The target is a bacterial DUF3168 domain-containing protein, possibly a single domain of it.

Target sequence: MTADSQWAVQSALYDSLCGDSQLISLLKNGAESIFDAVPDDAALPCLVMAGMRTEAFETQAGGGMKILLSLESYSRYRGMRELKMIMQAVYDHLHGKDDLLVAGHHVIDCRFLSSRTLMDEDGLTRRAVQNFEILTEPAL

Starting minibinder sequence: GLSIKERLLFIIDSLDGIAAIGLSKVENADPSGSDSKKEKKKIRKRILLFDYELYELKQYVENQ

Backbone model:
Amino acid sequence: MTADSQWAVQSALYDSLCGDSQLISLLKNGAESIFDAVPDDAALPCLVMAGMRTEAFETQAGGGMKILLSLESYSRYRGMRELKMIMQAVYDHLHGKDDLLVAGHHVIDCRFLSSRTLMDEDGLTRRAVQNFEILTEPAL
Amino acid sequence: GLSIKERLLFIIDSLDGIAAIGLSKVENADPSGSDSKKEKKKIRKRILLFDYELYELKQYVENQ
Repeated sequence: MTADSQWAVQSALYDSLCGDSQLISLLKNGAESIFDAVPDDAALPCLVMAGMRTEAFETQAGGGMKILLSLESYSRYRGMRELKMIMQAVYDHLHGKDDLLVAGHHVIDCRFLSSRTLMDEDGLTRRAVQNFEILTEPAL
Repeated sequence: GLSIKERLLFIIDSLDGIAAIGLSKVENADPSGSDSKKEKKKIRKRILLFDYELYELKQYVENQ
């Protein structure tokens, strides 16, 4: 897979997340609070597409790409409720997703792998990391 | 005789070949309606996911 293919998947995923009214209603500035890198002064809560790693796989049926995706959510609510609501909305949007349109690629499935939560170094900001596996095949 | 590793790799490769045949047959099927297209998509997805799990298992077995 080329760098262009990763950008295409990232762009399609960004657009998909921005279109989820349930998810964006939980973010400070709606879809404008979904980033590909945390701004210095991001308004919270927000969602960040933190990482993407791609591996090819080949089979007798043709194969495809495996993409490991990390999403990070940030919250300063005094408790876990806000962060957990965002985590649930992200999970509901991505887990089992097979209708993501990407130029040259068809997403077969998106599978939740793991999550964890932590407190950032400032002692005020809670962060969730959610990891997903995306499987694709070449589009004809 | 064959080791357990060799037997597992044979079974995995055989199943991968069967999945490839199944995928070809599903893709060549002529759906005659929207329900048939939806069912074809579901069957196709299950074959592709099965095939991916075989790939993962093969990688694991080869590294034993």

All structures and binding outcomes here are computational predictions, not measured results.

## Step 1: D13->Q + L48->A + Y55->V

This variant is less likely to bind, by the model, than the starting design, which remains the reference (the best design so far). In the reference, binder D13 in helix 1 makes a backbone hydrogen bond with target Q60. In helix 2, L48 rests against target I108, and Y55 against target F57 and T59. Alanine and valine offer less surface to bury, a plausible cost, but the variant cannot be placed reliably and no single substitution can be blamed.

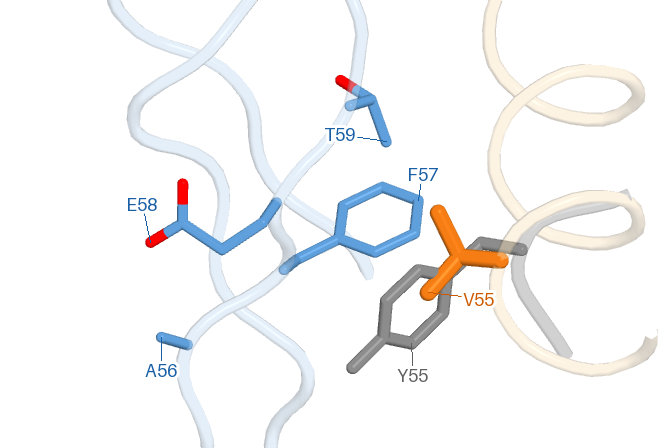
Binder Y55->V, with the old side chain gray, the new one orange, and target A56, F57, E58 and T59 blue. In every panel, a dashed line is a polar contact in that particular model; only those that persist from model to model count as bonds in the text.

## Step 2: Y55->W + E62->L

The predicted effect is positive, and this design becomes the reference. Binder W55 keeps the contact with target F57 and exchanges T59 for E58, while binder D16 gains a contact with T59. Tryptophan's broader ring may cover this target loop better. Binder position 62 has no consistent contact before or after, so W55 is the likelier cause, although the two are not tested apart.

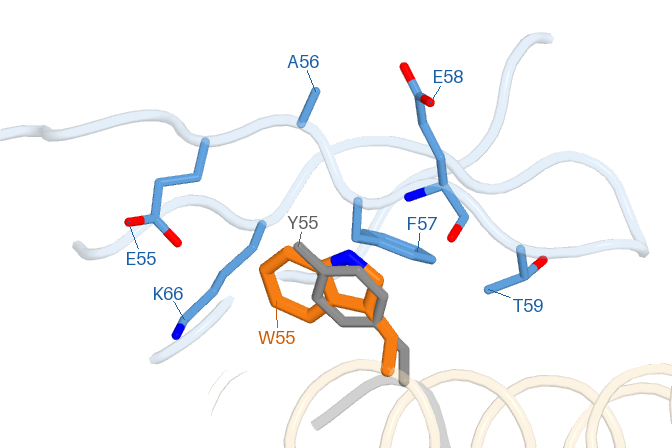
Binder Y55->W beside target E55 through T59 and K66.

## Step 3: R44->H + E53->D + E56->Y

The calculation strongly disfavors this set. The original residues all form salt bridges: binder R44 with target E137, E53 with target R111, and E56 with target K66, though E56 also lies near the negative target E133. Histidine is shorter and mostly neutral, aspartate keeps its charge with less reach, and tyrosine is uncharged. Weaker charge pairing is a reasonable guess, but the model finds no dependable arrangement to inspect.

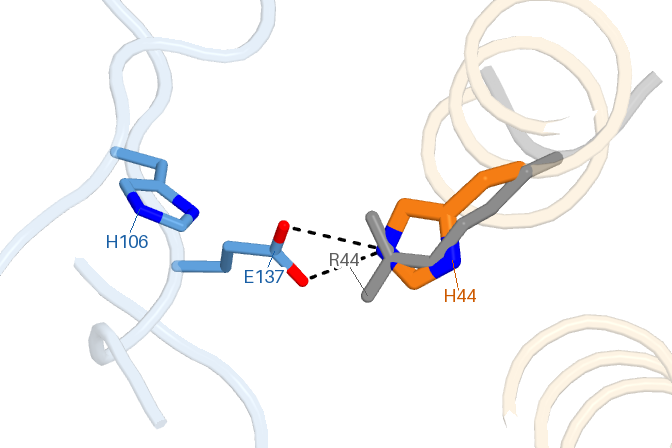
Binder R44->H with target H106 and E137.

## Step 4: K45->W

By the model, this design is far less likely to bind. Binder K45, in helix 2, forms salt bridges with target D98 and D109 and lies against the latter. Tryptophan brings a bulky, neutral ring to this acidic patch, and the binder's position becomes uncertain. This single substitution suggests that the site needs a positive charge, a slender side chain, or both.

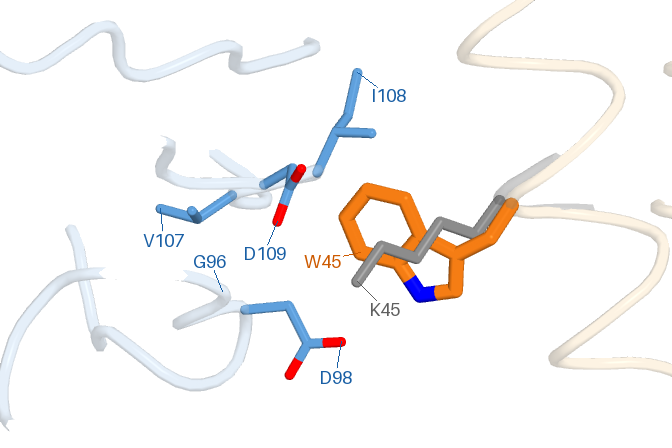
Binder K45->W, laid onto the earlier design's pose, near target D98, I108 and D109.

## Step 5: D35->L

Here the predicted effect is negative. Binder D35, in helix 2, has no lasting contact with the target, yet the leucine variant cannot be placed with confidence. The contacts do not explain this, and any effect on the binder's own fold is conjecture.

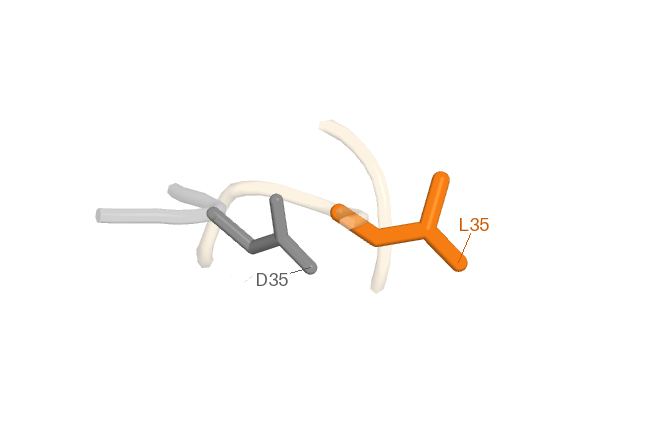
Binder D35->L, with no target residue close enough to draw.

## Step 6: A20->K + R44->N

This pair is heavily disfavored by the calculation. Binder A20, in helix 1, nestles against target Q60 and A61, where a long lysine may not fit. Asparagine at binder position 44 lacks the charge that pairs arginine with target E137. Either could account for the poorly defined complex.

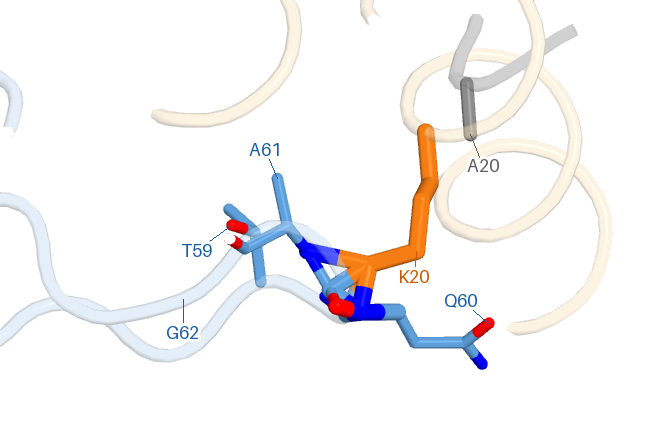
Binder A20->K beside target T59, Q60, A61 and G62.

## Step 7: L48->A

Taken alone, this substitution has a large negative predicted effect. Binder L48 meets I108 on a target strand, a pairing of greasy side chains that shields both from water. Alanine probably falls short of it, and the model no longer settles on a binding mode. L48 is thus implicated directly, as it could not be in step 1.

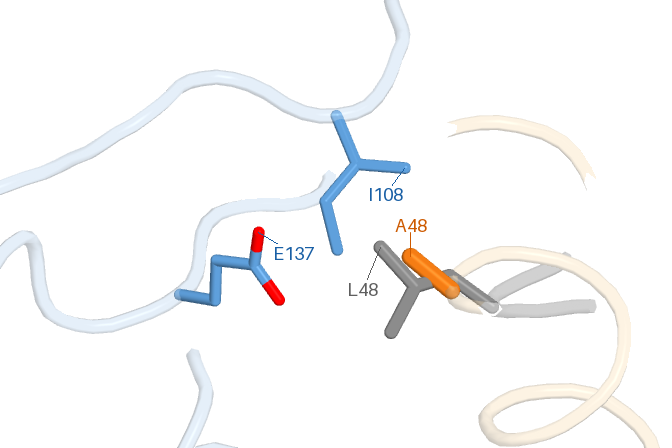
Binder L48->A with target I108 and E137.

## Step 8: D51->V

The calculation rates this about level with the reference, so it is not carried forward. Binder D51, in helix 2, touches target T59 and hydrogen-bonds to it. Valine keeps the contact without the bond. That bond appears dispensable, or else nonpolar contact makes up for it.

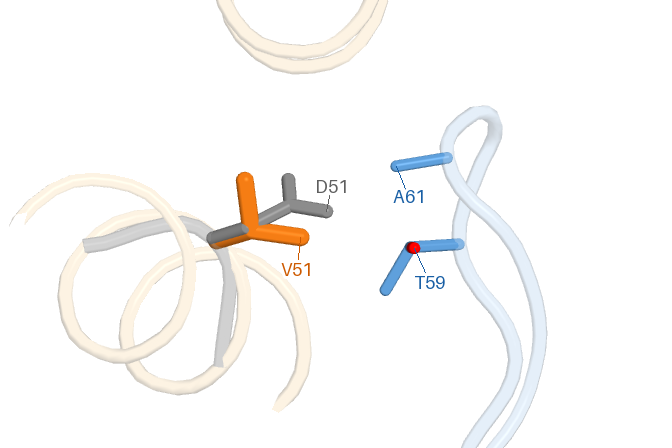
Binder D51->V beside target T59 and A61.

## Step 9: K45->R + L48->A + Y52->A

The resulting binder is much less likely to bind, by the model. Binder Y52, in helix 2, normally lies among target F57, K66, E133 and L135 and hydrogen-bonds to E133. Alanine removes both its ring and its hydroxyl, while arginine preserves the charge facing target D98 and D109. No reliable complex emerges, but L48->A is already very costly alone, so the shares of the other substitutions are unknown.

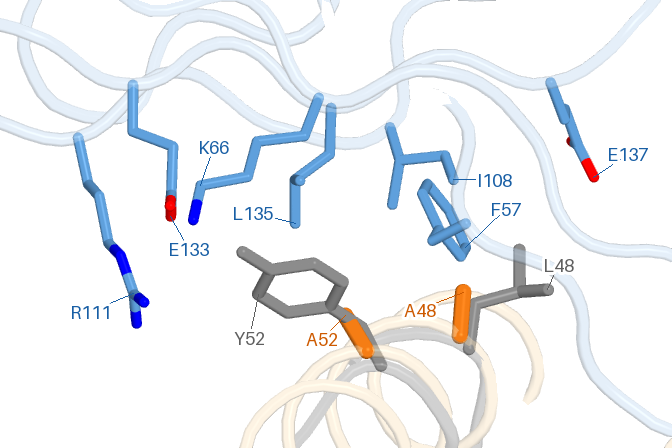
Binder Y52->A and L48->A, laid onto the earlier design's pose, with target F57, K66, I108, E133 and L135 among the residues drawn.

## Step 10: W55->K

The predicted effect is strongly negative. Binder W55 lies against target F57 and E58. Lysine might seem a good partner for that glutamate, yet the model cannot position the variant with any certainty. The likely lesson is that this spot values a broad ring against F57 above a complementary charge.

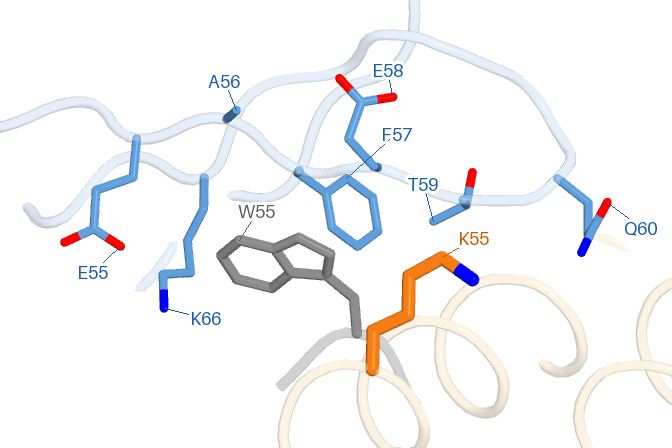
Binder W55->K near target F57, E58 and K66.

## Step 11: D16->N + K45->R

The calculation disfavors this combination. Binder R45 keeps the salt bridges to target D98 and D109 and adds a hydrogen bond to the backbone of I108. Binder N16 still touches target Q60, but loses aspartate's hydrogen bond to that backbone and its contact with T59.

Other contacts shift too. Binder D13 and D51 lose their hydrogen bonds to target Q60 and T59, and binder A20 leaves target A61. Binder L23 now meets target Q60 and A61, and binder L48 reaches T59. The looser hydrogen bonding along this loop may outweigh the gains, though neither substitution is isolated.

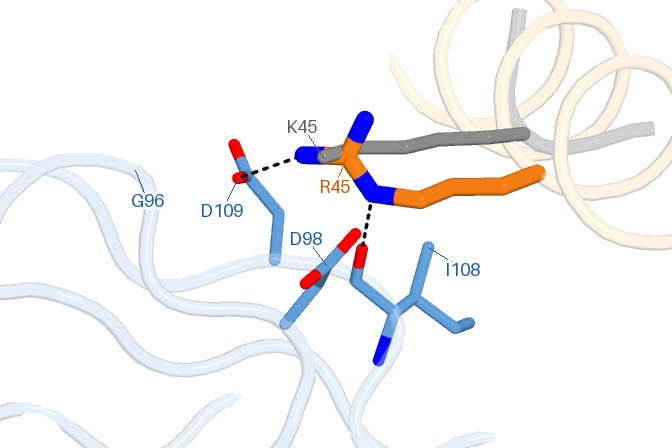
Binder K45->R with target G96, D98, I108 and D109.

## Step 12: D51->H + W55->M

By the model, binding becomes far less likely. Histidine puts a larger group where binder D51 meets target T59, and methionine replaces the flat ring against target F57 and E58 with a flexible chain. With the placement unresolved, crowding at 51 and lost ring contact at 55 both remain possible.

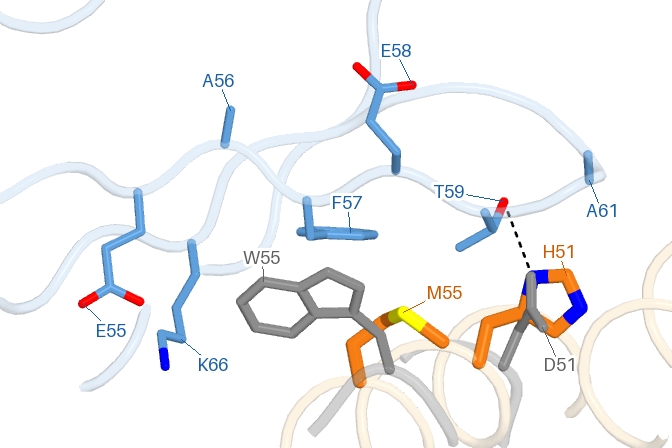
Binder W55->M and D51->H near target F57, E58, T59 and A61.

## Step 13: D16->N + D51->Y + W55->M

These substitutions have a large negative predicted effect. They alter binder residues that hold the target loop from F57 to Q60, and the model gives no trustworthy complex. Tyrosine is bulkier still beside target T59, and N16 may again miss the Q60 backbone. Because W55->M recurs from step 12, neither step proves that bulk at 51 is harmful.

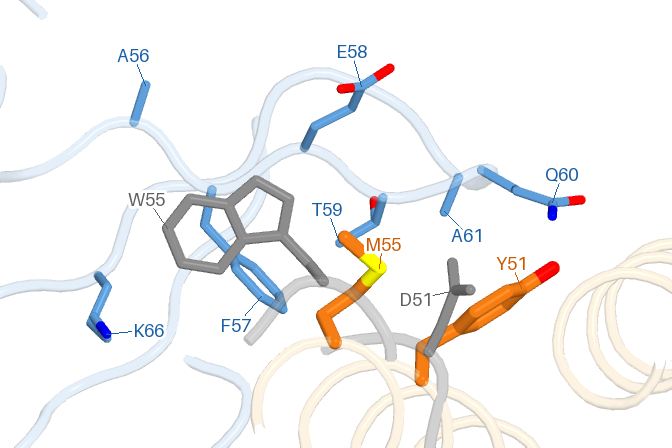
Binder W55->M and D51->Y near target F57 through A61.

## Step 14: D51->G

The calculation strongly favors this substitution, and the variant becomes the reference. Binder G51 gives up the hydrogen bond to target T59 and only grazes that residue. The contacts alone do not explain the gain, and glycine usually destabilizes helices. Since valine made no clear difference, removing the charge seems insufficient. Having no side chain may let the target loop sit more comfortably against helix 2.

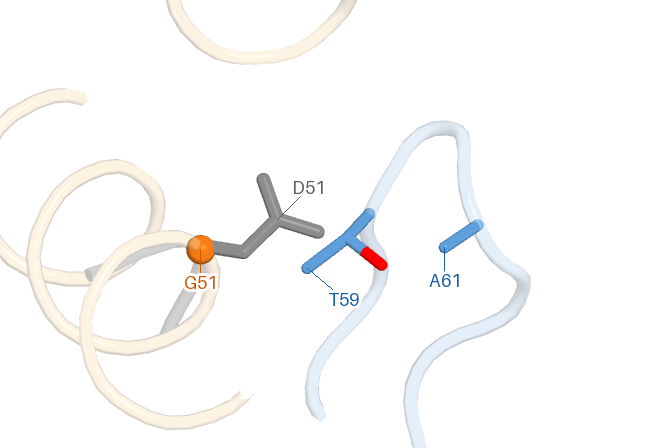
Binder D51->G beside target T59 and A61.

## Step 15: D13->S + G17->P + W55->F

This design is much less likely to bind, by the model. Binder D13 has a backbone hydrogen bond with target Q60, which G17 just brushes. Proline lacks a backbone NH and could kink helix 1 there, while phenylalanine offers target F57 and E58 a smaller ring. The binding mode is left uncertain, so this says little about phenylalanine itself.

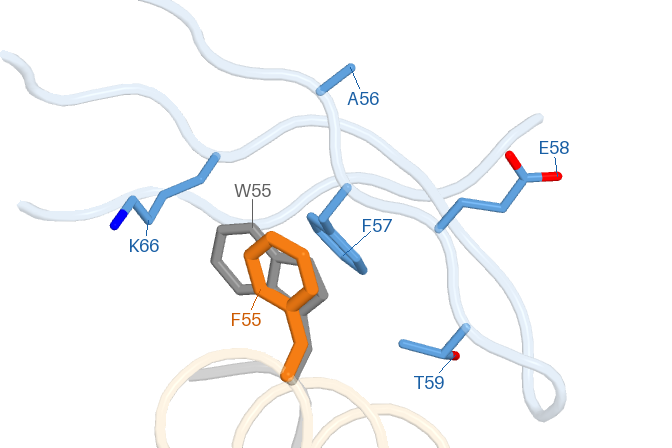
Binder W55->F with target A56 through T59 and K66.

## Step 16: K45->R + L49->Y

The predicted effect is sharply negative. Binder R45 pairs with target D98 but no longer with D109. Binder L49, in helix 2, had lain against target I108 and D109. Tyrosine leaves I108, stays on D109, reaches target L135 and R111, and hydrogen-bonds to R111, while binder E53 loses its salt bridge to that arginine.

Binder G17 gains a backbone hydrogen bond with target Q60, and W55 a contact with target A56, evidently without compensating. Arginine reached both aspartates in step 11, so the bulky tyrosine may be the disruptor, but it is not tested alone.

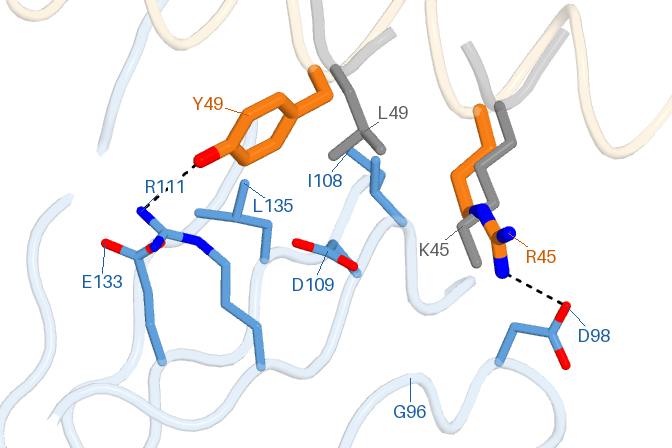
Binder K45->R and L49->Y near target D98, I108, D109, R111 and L135.

## Step 17: L23->V + E53->D + E56->K

The calculation favors this variant, making it the reference. Binder position 23 only skims target A61 before and after, and D53 retains the salt bridge to target R111. The clearest change is at binder position 56, where glutamate paired with target K66 but sat near the like-charged E133. Lysine pairs with E133 instead, although it lies near the positive R111. That trade may be the benefit, but the substitutions share the credit.

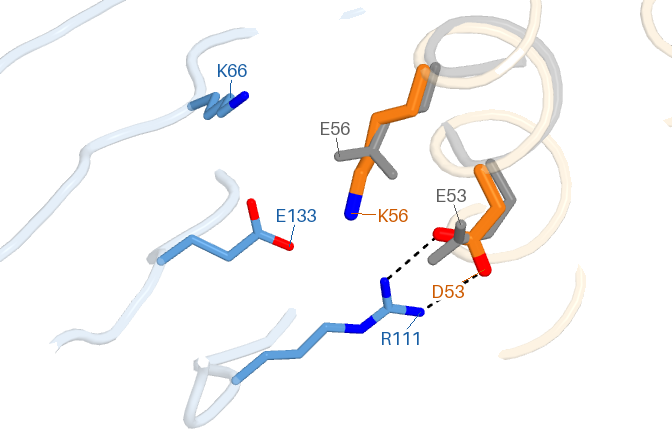
Binder E56->K and E53->D with target K66, R111 and E133.

## What this target wants

The best design overall is that of step 17, which the model rates far more likely to bind than the start, with a confidently predicted interface. It carries L23->V + D51->G + E53->D + Y55->W + E56->K + E62->L.

Final sequence: GLSIKERLLFIIDSLDGIAAIGVSKVENADPSGSDSKKEKKKIRKRILLFGYDLWKLKQYVLNQ

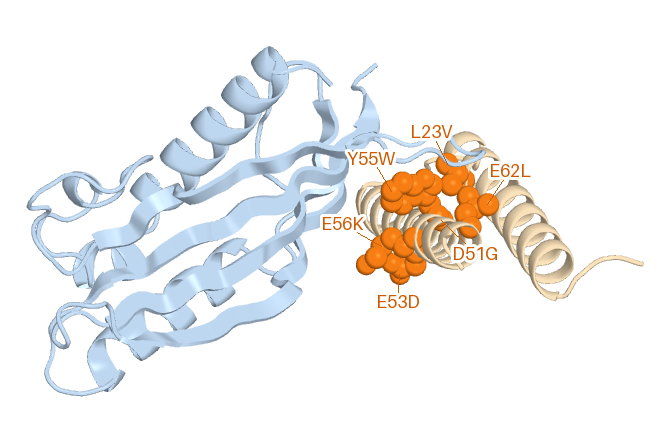
The final complex, with the target pale blue, the binder pale orange, and side chains that differ from the start as orange spheres.

The predictions favor a nonpolar core on binder helix 2: leucines at 48 and 49 against target I108, tyrosine at 52 among target F57, K66, E133 and L135, and tryptophan at 55 against target E55, F57 and E58. Matched charges surround it, with binder R44 facing target E137, K45 facing D98 and D109, an acid at 53 facing R111, and K56 facing E133.

Along the target's T59 to A61 loop, they favor glycine at binder position 51 and designs that keep A20 small and D13 and D16 hydrogen-bonded to target Q60.

Single substitutions give the firmest warnings: the predictions disfavor alanine at binder position 48, tryptophan at 45, lysine at 55 and, for unclear reasons, leucine at 35. Combined substitutions more tentatively argue against bulk at 20, 49 or 51, proline at 17, and loss of the charge at 44.